The target was GFA, a glutathione-dependent formaldehyde-activating protein from Burkholderiaceae. Its site was mostly loop, bordered by strands and a stretch of helix, and mixed aromatic and proline surfaces with serines and arginines.

Target sequence: MNRDAIHEGHCACGAVRVRVFAEPKDVNLCHCMTCRRIHGAPFGVYAIFERDAVDVSGDTIAWQSSPTGRRHHCPACGSPVYLAFDGVAEIEVPTGIFDEIGLYPPAYEIWCRTAEPWHDDQGRPRYVRSRPQ

The starting design, an 84-residue minibinder: NLIQEYLDDEILKKFGGVFVNQDTGRIYRLETKEALREAIKNGLVDPQDVIEHVHLPELRAVILSVLEEMEDDPEIREILKRFR

Modelled complex:
């Protein structure tokens, strides 16, 4: 069965491709130190999808970054391409890998205790840790 | 009981025993309940961070049991109210 992806992206070298077939459930901007180090940037922005709405092609290597969190990277160029948690039917894709600019503005910010002091939240809701359920 | 403590430690090992300090990004391998408890007591990892986003029932139960052993701390009591 063929589906047309609504958006696509890839790692820096192109070896790993990501195609999405639905809108994300959520988009956050994360200031935690792990996100900063993984991205080499002051924060990461993640679009959260149902797992079955995302196709990842190409080989990745996984690194366990938390009790159940696994961060997948391109083995050739090192780009982070997705994050998944054991037992959770969701997949988180760094928005920077998508080809189109402007796709997924973050709706809120998490882990703000380690946000850069010059960061402008643009009035987004801010949480010290993750968003309360 | 000692059998349950052994089984709980095996669950931590099964899932890698990886915990993170979200303020520093430092990773700790904590493969026993005693190690996890001591890491929380000594401020190496935050008691809320260790349970947050843990949805696997058997791992979640072990982490909650560690936090329950530390209920004399008011912060941990509040975390237990949120995550039980």

All structures and binding outcomes here were predicted by computer, and none was measured.

At the start, the binder's first strand lay against the target's Gln64, Ser66 and Pro67, and the following loop reached Met33, Arg37, Trp111 and Arg113. The binder's third helix and its flanking loops met target residues including Phe85, Asp86, Arg129 and Ser130.

Round 1 changed valine 20 to tyrosine and leucine 56 to isoleucine: a far better predicted binder. In the first strand, Val20 had only grazed the target's Thr34, Ser65 and Ser66, whereas Tyr20 packed against Thr34 and Ser66, suggesting that the ring bridged a gap. Ile56, in a loop, kept leucine's contact with the target's Asp86 but lost Gly87, and the binder's Gln22 gained contact with the target's Cys32. This round alone could not divide the credit, and both substitutions were carried forward.

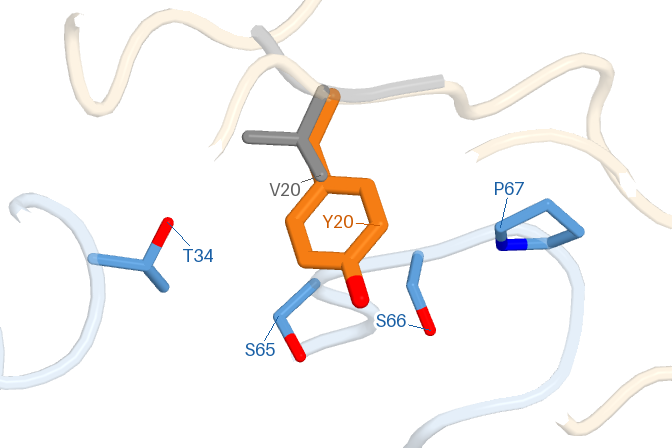
Valine 20 to tyrosine, with the old side chain in gray, the new one in orange, and the target's Thr34, Ser65, Ser66 and Pro67 in blue. Throughout, dashed lines are the polar contacts of just the one model drawn; a bond that most other predictions lack is treated as absent in the text.

When the binder took on phenylalanine 19 to tyrosine in round 2, its predicted engagement was severely impaired. Phe19, in the first strand, had rested on the target's Pro67, but the variant could not be placed reliably. The added hydroxyl may have lacked room or a polar partner at this nonpolar contact.

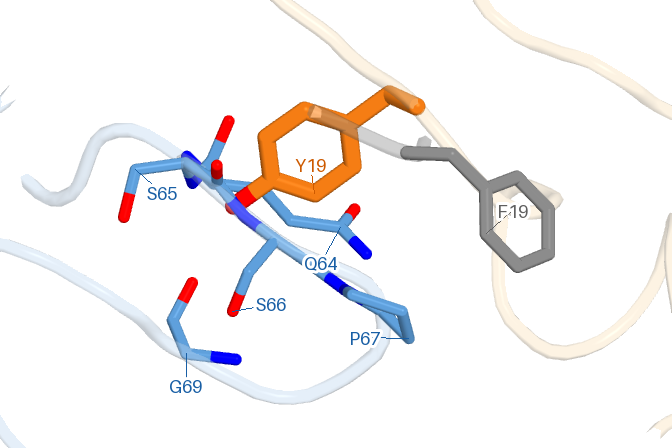
Phenylalanine 19 to tyrosine, overlaid on the earlier pose, with the target's Gln64, Ser66, Pro67 and Gly69.

In round 3, grafting isoleucine 27 to threonine onto the running best improved its modelled grip. This second-strand residue stayed against the target's Trp63 and gave up its contact with Ser65. A smaller, more polar side chain may have suited the serine's surroundings, although the contacts alone did not explain the gain. Thr27 was kept.

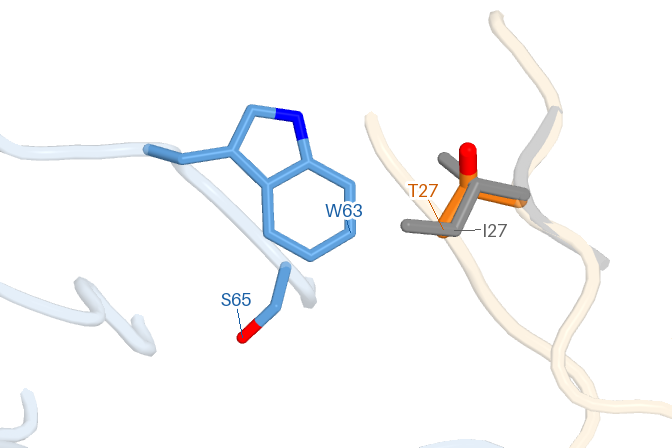
Isoleucine 27 to threonine beside the target's Trp63 and Ser65.

With valine 18 to glutamine in round 4, engagement with the target likely faded. Val18, in the first strand, had packed against the target's Gln64 and Ser66. Glutamine retained the Gln64 contact and added a hydrogen bond to its backbone, but lost Ser66. The new bond apparently did not repay the loss of valine's compact packing and preference for strands.

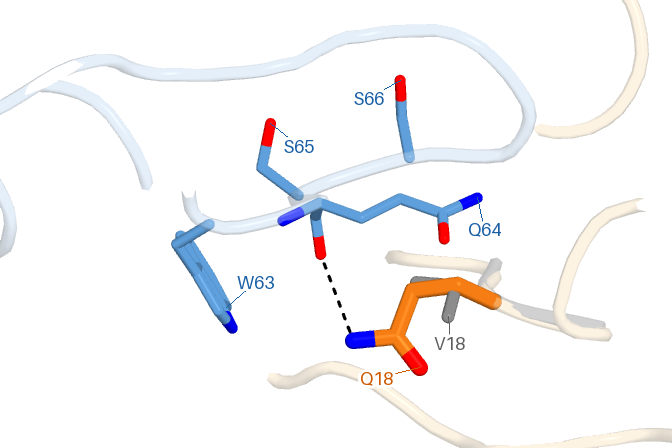
Valine 18 to glutamine with the target's Trp63, Gln64, Ser65 and Ser66.

Round 5 paired aspartate 23 to asparagine with valine 54 to isoleucine, leaving predicted binding far inferior to that of the running best. Asp23 had formed a salt bridge with the target's Arg113 and both packed against and hydrogen-bonded to Trp111. Val54, in another loop, had leaned on the target's Pro67. No dependable complex emerged. Lost charge or crowding at the proline could have been responsible, but neither substitution was tried alone.

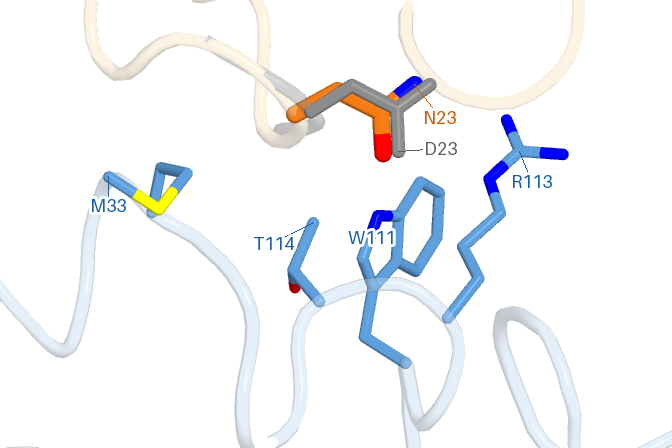
Aspartate 23 to asparagine, overlaid on the earlier pose, with the target's Met33, Trp111, Arg113 and Thr114.

Round 6 returned tyrosine 20 to valine: a far worse predicted binder. Tyrosine's packing against the target's Ser66 gave way to glancing contact with Thr34, Ser65 and Ser66, and a new contact between the binder's Asp49 and the target's Trp111 did not compensate. Because Ile56 remained, this reversal isolated the tyrosine and supported it as a major source of the first round's gain.

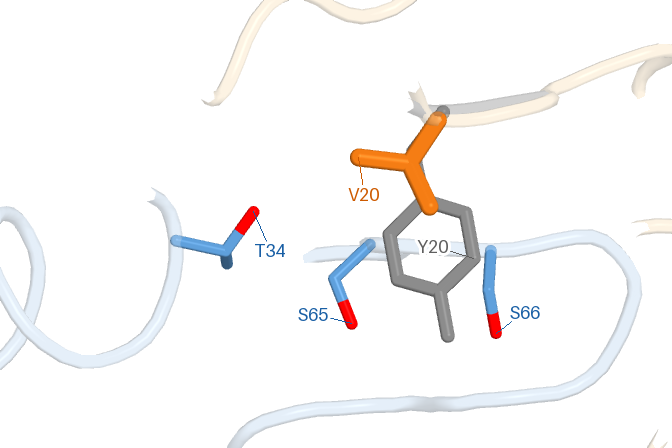
Tyrosine 20 to valine near the target's Thr34, Ser65 and Ser66.

Once the binder took on glycine 25 to methionine in round 7, its expected engagement was greatly weakened. Gly25, in the second strand, had sat just within reach of the target's Met33, Thr34 and Arg37. The variant found no convincing placement, perhaps because a long side chain did not fit or because the backbone needed glycine's flexibility.

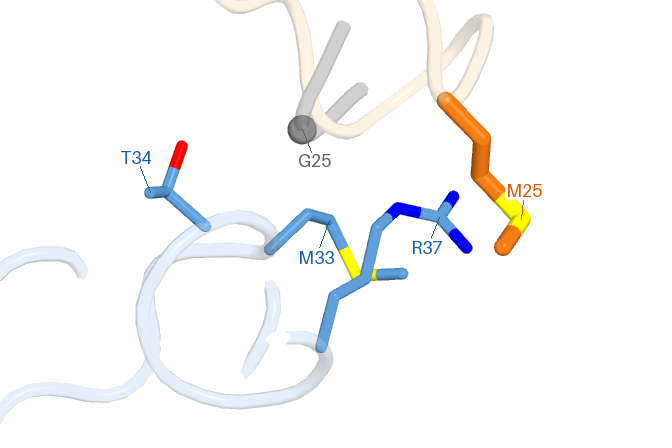
Glycine 25 to methionine, overlaid on the earlier pose, with the target's Met33, Thr34 and Arg37.

Introducing glutamate 52 to lysine in round 8 loosened the predicted grip. Both side chains hydrogen-bonded from this loop position to the target's Ser130. However, the binder's Gln48 lost its own bond to that serine, while Val54 gained contact with the target's Thr68. A positive charge may have been unwelcome near the target's Arg129.

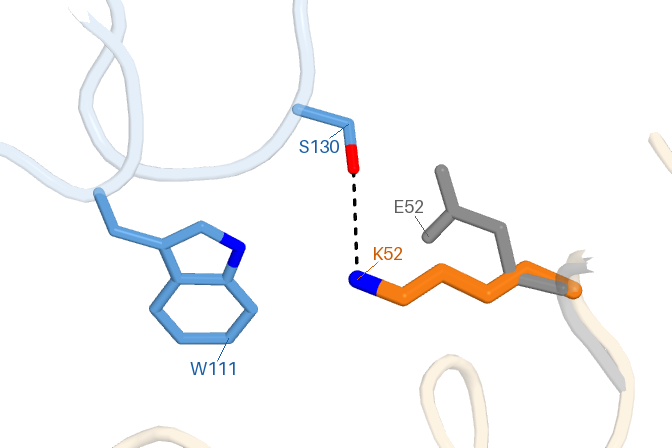
Glutamate 52 to lysine with the target's Trp111 and Ser130.

In round 9, the glutamate 75 to aspartate variant's engagement likely remained about steady. Glu75, in the fifth helix, had made a salt bridge with the target's Arg129, whereas the shorter aspartate held no lasting contact. The bridge therefore seemed dispensable, but with no clear gain, Glu75 stayed.

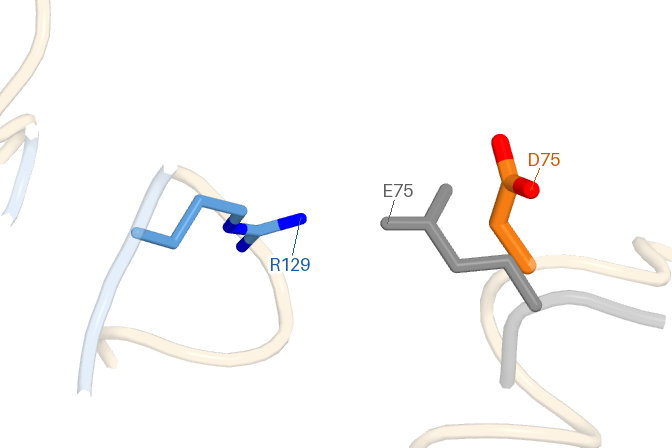
Glutamate 75 to aspartate with the target's Arg129.

For binding, arginine 82 to asparagine in round 10 presumably left the design on par with the running best. Also in the fifth helix, Arg82 had merely brushed the target's Ser130, Arg131 and Gln133, and asparagine made no persistent contact. The position appeared peripheral, and the substitution was not kept.

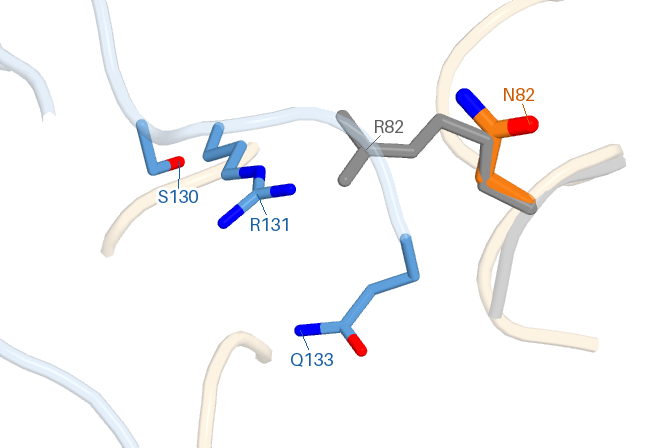
Arginine 82 to asparagine with the target's Ser130, Arg131 and Gln133.

Round 11 changed phenylalanine 19 to arginine: a much poorer predicted binder. With the ring that had covered the target's Pro67 replaced by a flexible, charged chain, the binder's placement became uncertain. Together with the tyrosine result, this suggested a need for a wholly nonpolar side chain here.

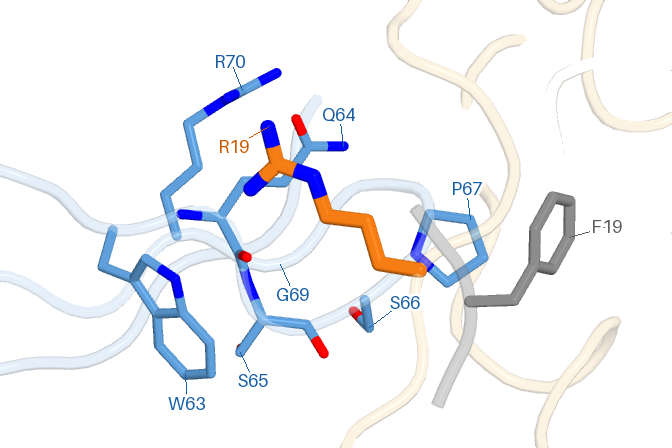
Phenylalanine 19 to arginine, overlaid on the earlier pose, with target residues including Trp63, Pro67 and Arg70.

When the binder took on valine 50 to alanine in round 12, its predicted engagement was enhanced. Either residue, in the third helix, only skimmed the target's Pro67, so the benefit was probably indirect. The binder's Tyr20 and Val54 gained packing against the target's Pro67 and Thr68, respectively, and its Asp49 regained a salt bridge to Arg129. Less bulk may have let these neighbors settle closer. Ala50 was carried forward.

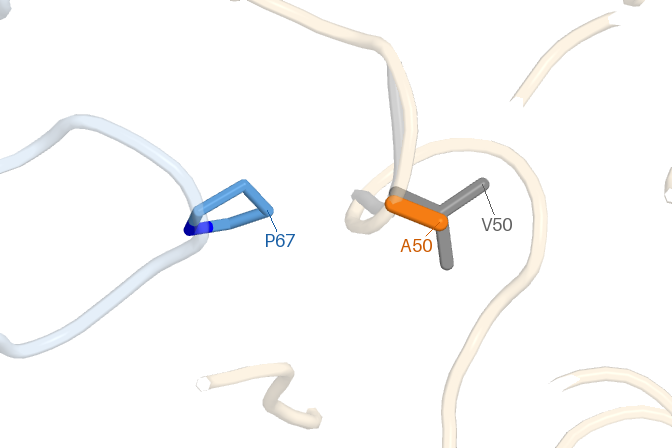
Valine 50 to alanine near the target's Pro67.

Grafting threonine 24 to arginine onto the running best in round 13 sharply loosened its computed grip. This loop residue had hydrogen-bonded through its backbone to the target's Arg37, and the variant yielded no trustworthy arrangement. Even with a backbone contact the side chain mattered, plausibly because arginine brought bulk and like charge toward Arg37.

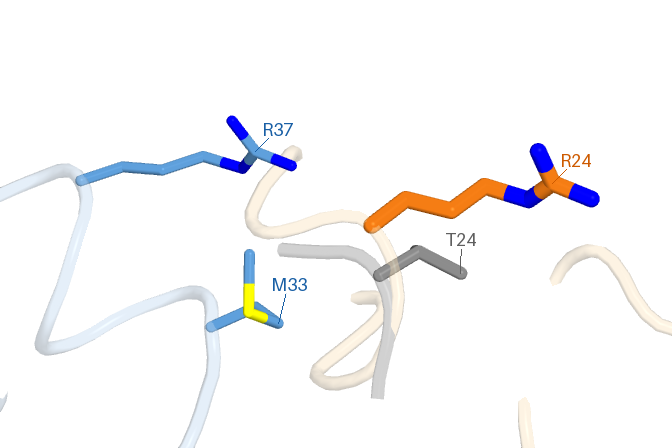
Threonine 24 to arginine, overlaid on the earlier pose, with the target's Met33 and Arg37.

In round 14, the aspartate 49 to tryptophan variant's predicted engagement fell steeply. This third-helix position traded its salt bridge with the target's Arg129 for packing against Phe85 and Trp111. The binder's Tyr20 lost the target's Pro67 while gaining Thr34 and Ser65, and the target's Trp111 gained contact with the binder's Asp46 but lost its hydrogen bond and packing with Asp23. The large ring seemed to disrupt more valuable interactions than it supplied.

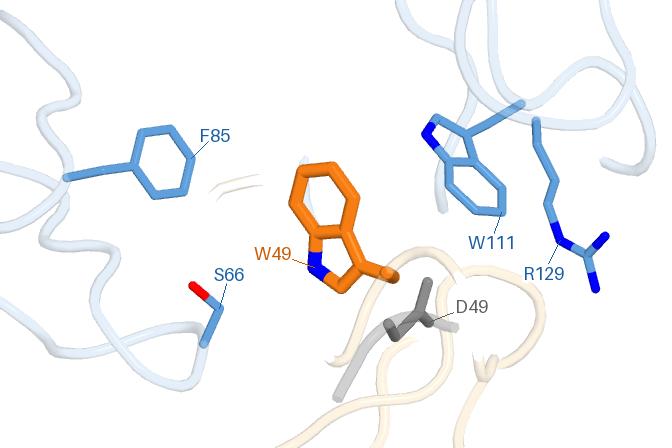
Aspartate 49 to tryptophan among the target's Ser66, Phe85, Trp111 and Arg129.

Round 15 combined glutamine 22 to valine with glutamine 48 to glutamate, presumably making the binder far inferior to the running best. In its loop, Val22 preserved the packing against the target's Cys32 and Trp111 and the backbone hydrogen bond with Met33. In the third helix, Glu48 stayed against the target's Arg129 and exchanged a hydrogen bond to Ser130 for a salt bridge with that arginine. The binder's Asp23 again lost its hold on Trp111, which may have mattered, though neither substitution could be singled out.

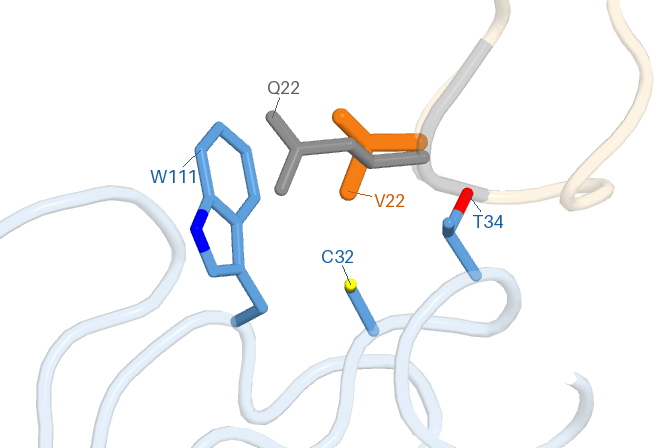
Glutamine 22 to valine with the target's Cys32, Thr34 and Trp111.

Round 16 changed alanine 50 to isoleucine and glutamate 52 to asparagine: a far worse predicted binder. Neither new residue kept steady contact, ending the light touch on the target's Pro67 and the hydrogen bond to Ser130. The binder's Gln48 also let go of Ser130, and its His53 lost a backbone hydrogen bond to Thr68 and packing against Phe85. Extra bulk at position 50 would be consistent with round 12, but the shorter, neutral residue at 52 could equally have contributed.

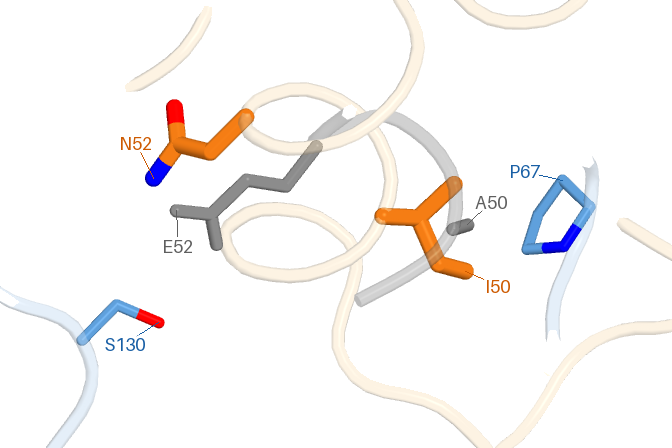
Glutamate 52 to asparagine and alanine 50 to isoleucine with the target's Pro67 and Ser130.

The best design overall came from round 12 and was predicted to bind far better than the start. It carried valine 20 to tyrosine, isoleucine 27 to threonine, valine 50 to alanine and leucine 56 to isoleucine, and its interface was modelled with confidence.

Its sequence: NLIQEYLDDEILKKFGGVFYNQDTGRTYRLETKEALREAIKNGLVDPQDAIEHVHIPELRAVILSVLEEMEDDPEIREILKRFR

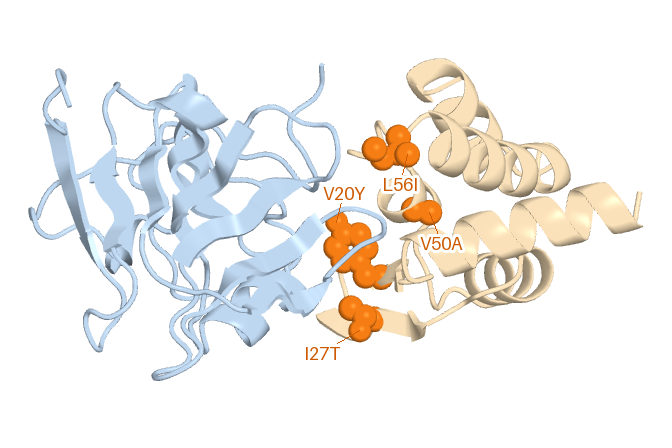
The whole final complex, with the target in pale blue, the binder in pale orange, and side chains that differ from the start as orange spheres.

The predictions favored a binder strand fitted closely to the target's Gln64 to Pro67 segment, with compact Val18, nonpolar aromatic Phe19 and the longer reach of Tyr20. In and just after the next loop, they favored keeping Gln22 and Thr24, which bonded through their backbones, and tiny Gly25. Smaller residues did better at binder positions 27 and 50, while the value of Ile56 remained unresolved.

Toward the target's Arg113, Arg129 and Ser130, the favored design presented acidic Asp23, Asp46, Asp49 and Glu52 alongside neutral Gln48, with single substitutions directly supporting Asp49 and Glu52. Binder positions 75 and 82 tolerated the changes tried. The predictions disfavored added polarity at 18 or 19, bulk at 25 or 49, and positive charge at 24 or 52. New contacts were a poor bargain in these models when they cost the strand's packing or Asp23's hold on the target's Trp111.